# Designing a Minibinder against RimM: A Greasy Strand Face with Polar Borders

This site asks two things of a binder. Its centre is a face of β-strands lined with hydrophobic side chains, which calls for well-fitted nonpolar partners. Around it run loops rich in polar groups and exposed backbone, which lose their hydrogen bonds to water when covered and need something in return. A small helical protein has to serve both with few residues.

The target is the bacterial ribosome maturation factor RimM, a protein that assists assembly of the small ribosomal subunit. All structures and outcomes here are computed: each verdict comes from a model's predicted interface, and no experiment has tested any of them.

Target sequence: MLDYLSVGVVLKPHGLKGEIKVKPLSDEKRRFDELTCVCVKKEEGYKELAITARRYDRDFVYLHLKGYCKVESVEPLRGHYLWIPRKMARVLPKDTFFIGDLIGCRVWTDAGKFLGTIENILRTGSNDVYVVKGPEGEVLIPALKSVVTQVDPSAGRMIVDFSGMKGLLPDEN

Starting binder, 63 residues: QTLIEVYREYARKLKNPIVRKFFLMYLNPDGDKEEDERLAKENPNAYIEYIKILAEARRKARQ

Backbone model:
């Protein structure tokens, strides 16, 4: 199989500060939210370009790349595909994490309240449920997108938002 | 007693049809995460009840 997969094509520079207009090749409009970098194909292989900012309109994604701050810097990218390693493509599903990478993650609310550490995961055929053990007891946190807003396994951190389901918080009374 | 065995016992006793639907989705190995998310948003109190019953079933299974 291919070692790299194309995810978009650079249509043109956008504005004067090195932003590029990219046509996504994926059905998911927000797939670029999950990427920290993209690659361009060179004679000697793939060159990794860190994404420093991204924004969307209806049909396109607009990227800033580290070190590409001028129109002249990005003009050579016109018409080229943007690629990711095949390994990153398998990480791109937002709902998929290795259990071993999630166990031990510390969990906070978006207001900064510490809920505890993921001790176990109840696997389901649908949304998994994280078992979080903390100072106020055990909290079951469903892996709903409206509840789990950030997951950073490398930092061992998860952020949750209970604004739509306040009854999920521990209630000693 | 396993969590699944306790969960099935609780599911047979559920009266609220929406809460029972969440339990059946929990048991379904081919569930639809997007549909479950939509139903949870439309029925937050039932989803909270489902999670609380799951927590109780988990405590019972550990006994």
């Amino acid at each position: 199989m291919l070692d790299y997969l194309s995810v978009g094509v650079v249509l043109k520079p956008h504005g004067l500060k090195g932003e590029i207009k990219v046509k996504p090749l994926s059905d998911e409009k927000r797939r670029f939210d999950e990427l920290t970098c993209v690659c361009v194909k060179k004679e000697e292989g793939y060159k990794e370009l860190a994404i420093t900012a991204r924004r969307y309109d209806r049909d396109f994604v607009y990227l800033h790349l580290k070190g590409y701050c001028k129109v002249e810097s990005v003009e050579p990218l016109r018409g080229h595909y943007l690629w990711i390693p095949r390994k990153m493509a398998r990480v791109l599903p937002k709902d998929t994490f290795f259990i071993g990478d999630l166990i031990g993650c510390r969990v906070w609310t978006d207001a900064g309240k510490f809920l505890g550490t993921i001790e176990n995961i109840l696997r389901t055929g649908s949304n998994d449920v994280y078992v979080v053990k903390g100072p106020e007891g055990e909290v079951l946190i469903p892996a709903l997108k409206s509840v789990v807003t950030q997951v950073d396994p490398s930092a061992g951190r998860m952020i949750v938002d209970f604004s739509g389901m306040k009854g999920l918080l521990p209630d000693e009374n | 007693q396993t969590l699944i065995e306790v969960y099935r016992e609780y599911a047979r006793k559920l009266k609220n049809p929406i809460v029972r639907k969440f339990f059946l989705m929990y048991l379904n190995p081919d569930g639809d995460k997007e549909e479950d998310e939509r139903l949870a948003k439309e029925n937050p109190n039932a989803y909270i009840e489902y999670i609380k019953i799951l927590a109780e079933a988990r405590r019972k299974a550990r006994q």

On the target, L122, V129, V131, L140 and P142 form the nonpolar strand face, with the acidic E138 among them. One border is the loop T124 to N127; others hold L144 to S146 and G164 to L168. The binder's longest contact surface is helix 4, which carries I48, I51, L54, R58 and R62. Helix 3 carries K33, D36 and E37, and the loop before it contains G31.

Every trial modifies the running best. A variant that ranks higher replaces it; otherwise the running best stands and the next trial returns to it.

## Trial 1: I48L

I48, on binder helix 4, packs against target residues M165, G167 and L168. The substitution I48L keeps the side chain nonpolar and the same size, but moves its branch point one carbon outward.

Predicted affinity decreases sharply, and the running best stands. The model finds no reliable placement for L48. Since greasiness and size are unchanged, side-chain shape is the likely culprit.

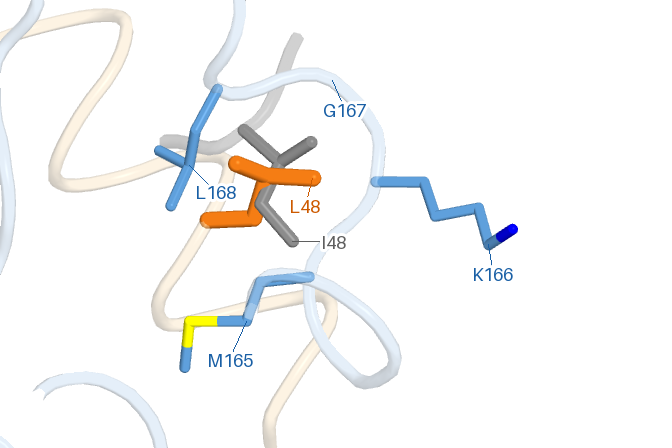
Close-up of I48L, with the old side chain gray, the new one orange and target residues M165, K166, G167 and L168 blue. Dashes in these pictures mark polar contacts in a single prediction; the text counts only contacts that most of the models share.

## Trial 2: D36S and I51Y

Two substitutions come together. D36, on helix 3, hydrogen-bonds to and packs on the target's S126. I51, on helix 4, packs on P142 and L168. D36S removes a negative charge; I51Y replaces a compact aliphatic group with a large aromatic ring.

The pair is expected to be a weaker binder, so neither change is kept. Neither new residue has a dependable pose. Loss of the acid and excess bulk are both plausible causes, and this trial cannot separate them.

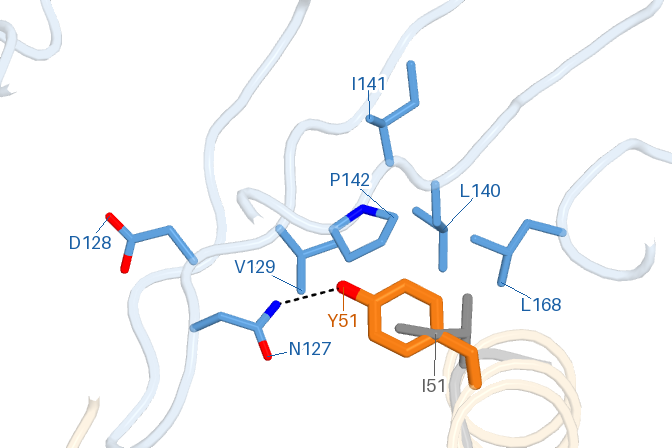
Close-up of I51Y near target residues P142, L168, V129 and L140.

## Trial 3: N28D and L54E

N28, in the loop before helix 3, only grazes G125 of the target. L54, on helix 4, sits on the strand face against L122, V129 and L140. N28D adds a negative charge at the edge, and L54E puts one in the middle of the nonpolar patch.

The variant ranks lower than the running best, which is retained. The contacts of D28 and E54 are not resolved with confidence. A charged group facing three aliphatic residues is a probable contributor, though N28D is not excluded.

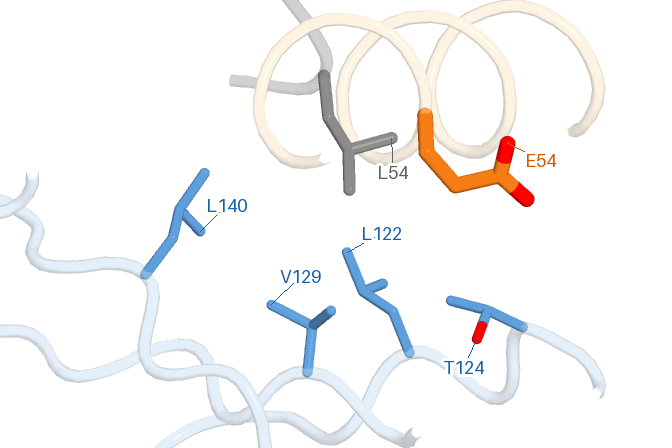
Close-up of L54E beside target residues L122, T124, V129 and L140.

## Trial 4: M25Q

M25, on helix 2, makes only slight contact with the target's S126. M25Q exchanges a nonpolar side chain for a polar one.

Predicted binding is unchanged, and the running best stays. Q25 shows a backbone-to-backbone hydrogen bond with G125, while I51 no longer packs on P142. The original contact was so slight that the side chain here probably matters little.

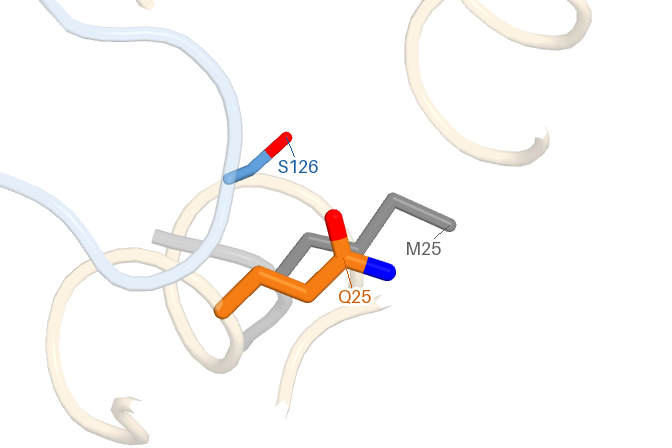
Close-up of M25Q near target residue S126.

## Trial 5: R62Q

R62, near the end of helix 4, forms a salt bridge with the target's E138. R62Q keeps a polar side chain but removes the positive charge.

There is no meaningful shift in predicted affinity, and Q62 is not carried forward. It has no lasting contact with the target. The salt bridge seems to add little, perhaps because R58 also pairs with E138.

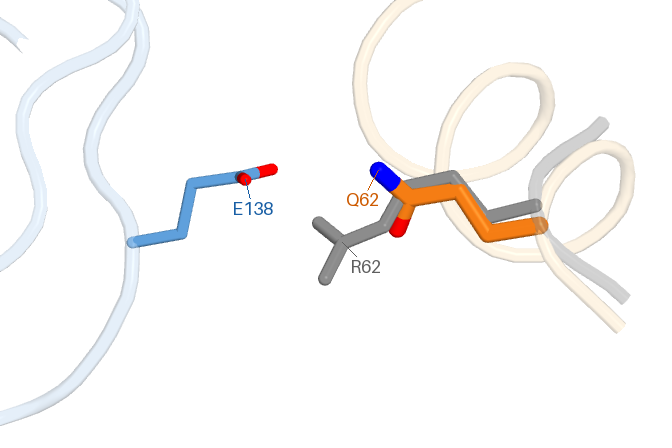
Close-up of R62Q and target residue E138.

## Trial 6: G31H

G31 lies in the loop before helix 3, where its backbone hydrogen-bonds with the backbone of G125. G31H adds a sizeable aromatic side chain where there was none.

The histidine variant is expected to be a weaker binder; the glycine remains. No trustworthy pose emerges for H31. The added bulk may crowd the close approach of the two backbones.

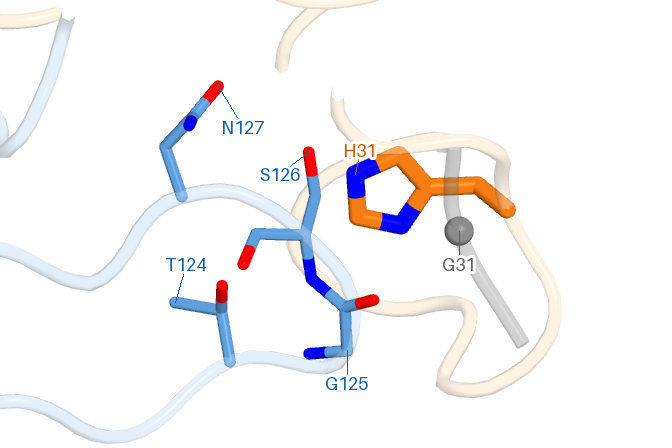
Close-up of G31H, the variant laid onto the earlier design's pose, with target residues T124, G125, S126 and N127.

## Trial 7: I48M and I51L

Both substitutions fall on helix 4. I48 packs on M165, G167 and L168, and I51 on P142 and L168. I48M brings in a longer, flexible side chain; I51L shifts a branch point outward.

Predicted binding is greatly reduced, and both isoleucines stay. Neither M48 nor L51 is placed with confidence. Both replacements are nonpolar, so shape again looks more important than greasiness, but the shares of the two cannot be told apart here.

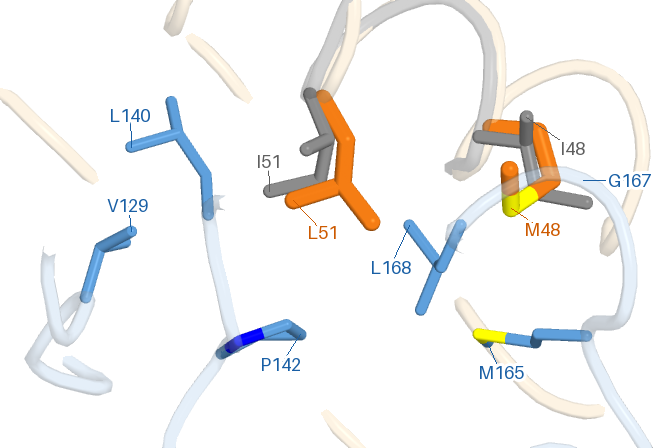
Close-up of I48M and I51L, the variant laid onto the earlier design's pose, with target residues P142, M165, G167 and L168 among those drawn.

## Trial 8: I51L

This trial takes one half of the previous pair alone. I51 packs on P142 and L168, and I51L alters its shape without altering its size.

The variant ranks lower, and I51 is retained. L51 has no clear pose. On its own, then, this small change of shape is enough to be predicted harmful.

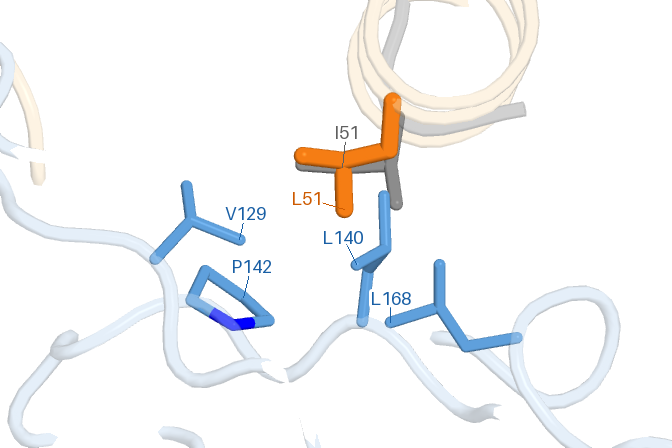
Close-up of I51L with target residues V129, L140, P142 and L168.

## Trial 9: E37Y

E37, on helix 3, packs on the target's L144 and K145, and its side chain hydrogen-bonds to the backbone of K145 and S146. E37Y trades a negative charge for a large aromatic ring.

Predicted affinity decreases, so the glutamate stays. The contacts of Y37 cannot be read with confidence. Tyrosine lacks the negative charge that suits a site beside K145, which may explain the drop.

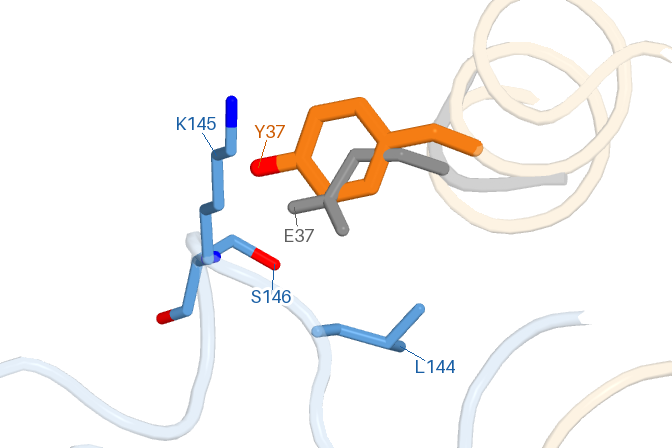
Close-up of E37Y, the variant laid onto the earlier design's pose, with target residues L144, K145 and S146.

## Trial 10: R62I

R62 returns, with its salt bridge to E138. R62I replaces the charged side chain with an aliphatic one.

The model sees no real difference in binding, and the arginine is kept. I62 makes no stable contact with the target, and L54 stops packing on L122. Like glutamine before it, isoleucine suggests that this position has little influence.

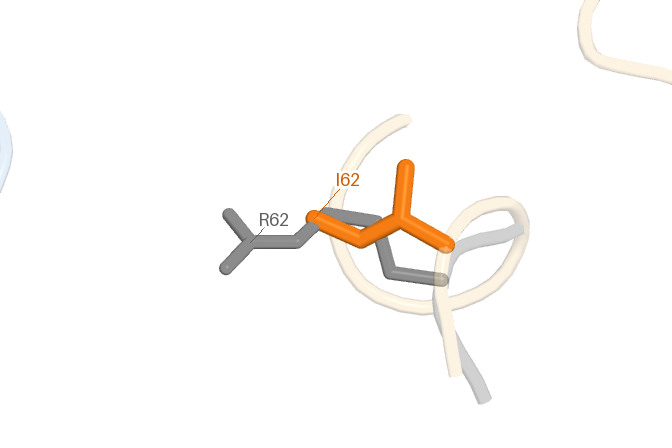
Close-up of R62I, the old binder laid onto the new pose, with no target residue close enough to be drawn.

## Trial 11: Y26Q

Y26, on helix 2, packs on the target's T124. Y26Q swaps the aromatic ring for a smaller polar side chain.

Predicted binding is unchanged, and Y26 remains in the running best. Q26 still packs on T124 and shows a backbone-to-backbone hydrogen bond with G125. The ring therefore seems dispensable.

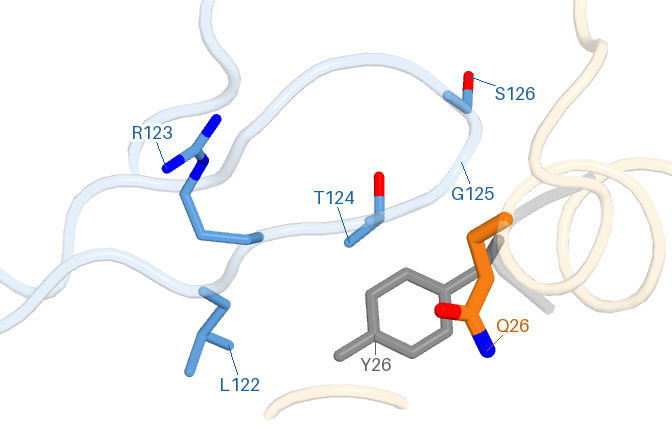
Close-up of Y26Q near target residues T124, G125 and S126.

## Trial 12: K33Q

K33, on helix 3, packs on N127 of the target. K33Q shortens the side chain and removes its positive charge while keeping it polar.

The variant ranks level with the running best, which is not replaced. Q33 has only light contact with S126 and N127. The lysine's charge is apparently not essential here.

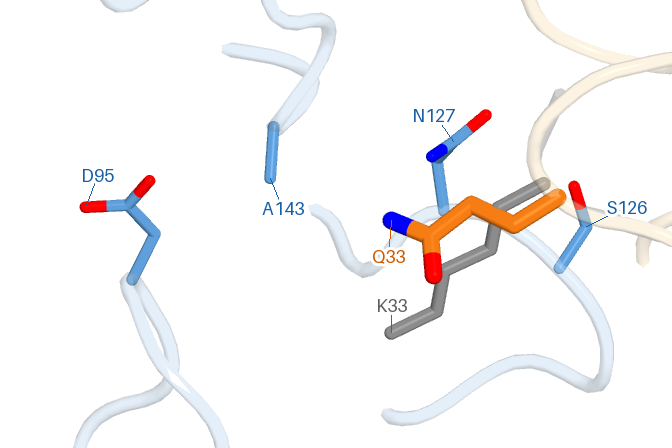
Close-up of K33Q near target residues S126 and N127, with D95 and A143 also drawn.

## Trial 13: D36E and I48V

D36 hydrogen-bonds to and packs on S126, while I48 packs on M165, G167 and L168. D36E keeps the negative charge on a side chain one carbon longer. I48V trims one carbon but keeps the branch next to the backbone.

Predicted affinity increases, and this variant becomes the running best. E36 still packs on S126 and now hydrogen-bonds to both S126 and N127, including the backbone of N127. V48 keeps all of I48's contacts. K33 gains a hydrogen bond from its backbone to N127, while P44 loses its packing on M165. The longer acid's wider reach is a likely benefit, but the two substitutions were not tested apart.

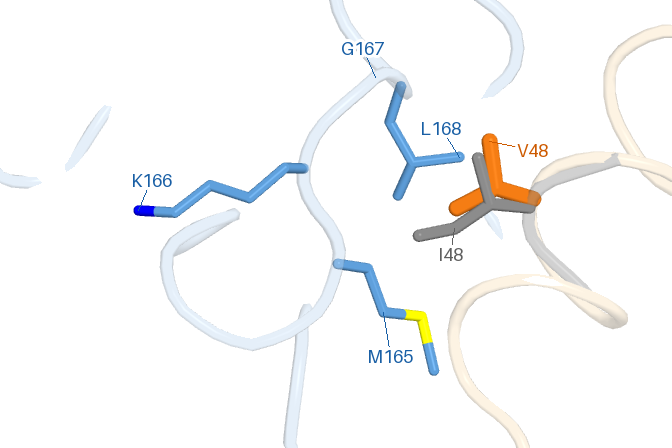
Close-up of I48V with target residues M165, K166, G167 and L168.

## Trial 14: Y26A

In the new running best, Y26 packs on T124 and its backbone hydrogen-bonds with that of G125. Y26A cuts the side chain back to a single methyl group.

The alanine variant is expected to be a stronger binder and becomes the running best. A26 keeps both contacts. Elsewhere R58 gains packing on L140, while L54 loses its contacts with L122, V129 and L140. These changes do not clearly explain the improvement; they show only that the ring is not needed for the local contacts.

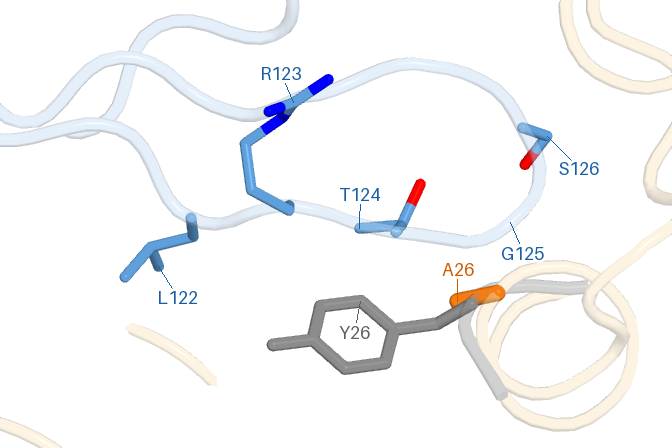
Close-up of Y26A with target residues T124, G125 and S126 among those drawn.

## Trial 15: G31K and D32E

G31 holds its backbone hydrogen bond with G125, and neighbouring D32 touches G125 and S126 only lightly. G31K adds a long, positively charged side chain; D32E lengthens an acidic one.

Predicted binding is greatly reduced, and the running best is unaltered. K31 keeps the backbone hydrogen bond but lies near the target's R123, and E32 touches the target as lightly as D32 did. Farther off, R58 loses its salt bridge with E138 and its packing on V131, and I51 trades P142 for V129 and L140. Repulsion between K31 and R123 is a reasonable suspect, though the substitutions came together.

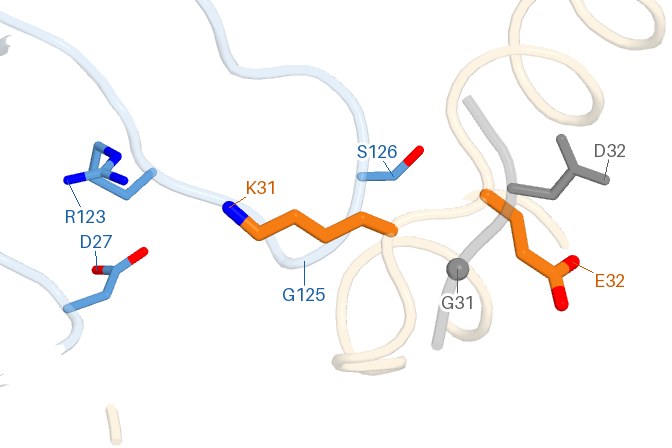
Close-up of G31K and D32E, the old binder laid onto the new pose, with target residues D27, R123, G125 and S126.

## Trial 16: E37R

E37 packs on L144 and K145, and its side chain hydrogen-bonds to S146 and to the backbone of K145 and S146. E37R reverses its charge.

The variant ranks far lower, and E37 is kept. R37 loses all those contacts and hydrogen-bonds to N127 instead; E36 gains packing on N127, and R58 loses L140. A positive side chain is probably repelled by K145.

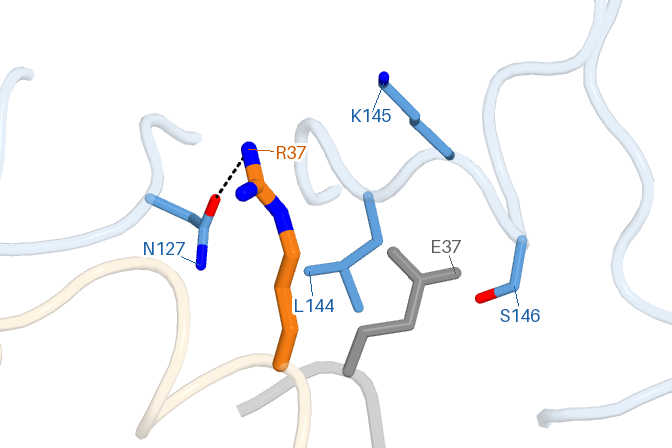
Close-up of E37R with target residues N127, L144, K145 and S146.

## Trial 17: K33F

K33 packs on S126 and N127, and its backbone hydrogen-bonds to N127. K33F replaces a flexible charged side chain with a rigid aromatic one.

A large drop in predicted affinity follows, and the lysine stays. F33 still packs on S126 and N127, and E36 now packs on N127 too, but the backbone hydrogen bond is gone. A greasy ring offers little to these polar residues, which may be part of the reason.

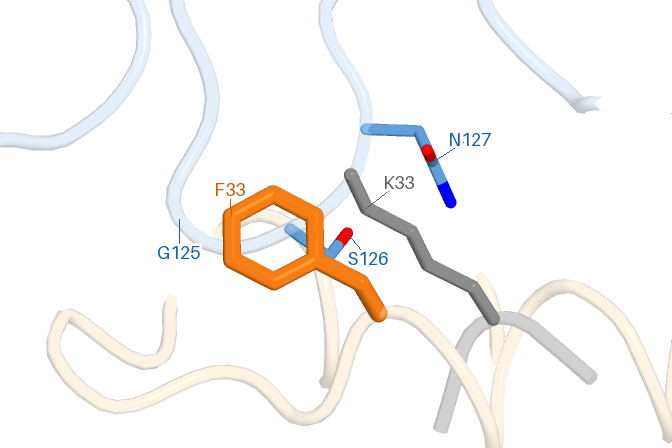
Close-up of K33F with target residues G125, S126 and N127.

## The Overall Best

The best design is the one from Trial 14, which carries D36E, I48V and Y26A. It is predicted to bind far more strongly than the starting design.

Final binder: QTLIEVYREYARKLKNPIVRKFFLMALNPDGDKEEEERLAKENPNAYVEYIKILAEARRKARQ

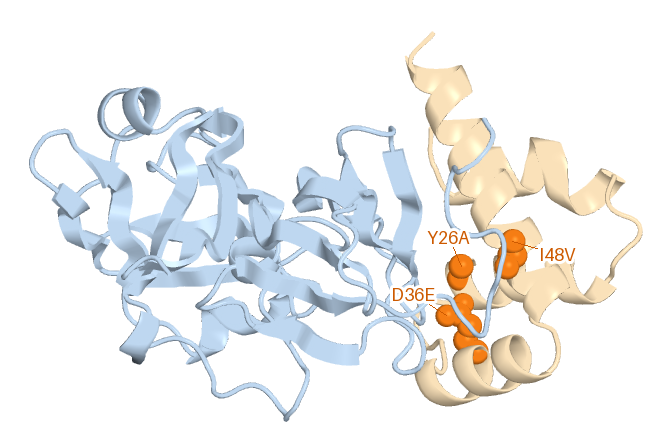
The whole final complex, with the target pale blue, the binder pale orange and the side chains that differ from the start shown as orange spheres.

## What This Target Wants from a Binder

The predictions favor a closely fitted nonpolar ridge on helix 4. Position 48, facing M165, G167 and L168, accepts isoleucine or valine, both branched next to the backbone; leucine fares badly, as does methionine when paired with I51L. Position 51, beside P142 and L168, favors isoleucine over leucine, and tyrosine did poorly alongside D36S. At position 54, a charge on the strand face is best avoided, although L54E was tried only with N28D.

Helix 3 calls for acids. E37 suits K145 and the nearby backbone, and neither tyrosine nor arginine replaces it. An acid at 36 serves S126 and N127, with glutamate reaching both, though its benefit was never separated from that of I48V. Position 33 tolerates lysine or glutamine, but not phenylalanine.

Near G125, small is safest: glycine at 31, where histidine and the lysine-containing pair both did worse, and alanine at 26. Positions 25 and 62 look permissive. Y47, A55 and R58 also contact the target in the final model, but were never varied, so their importance remains open.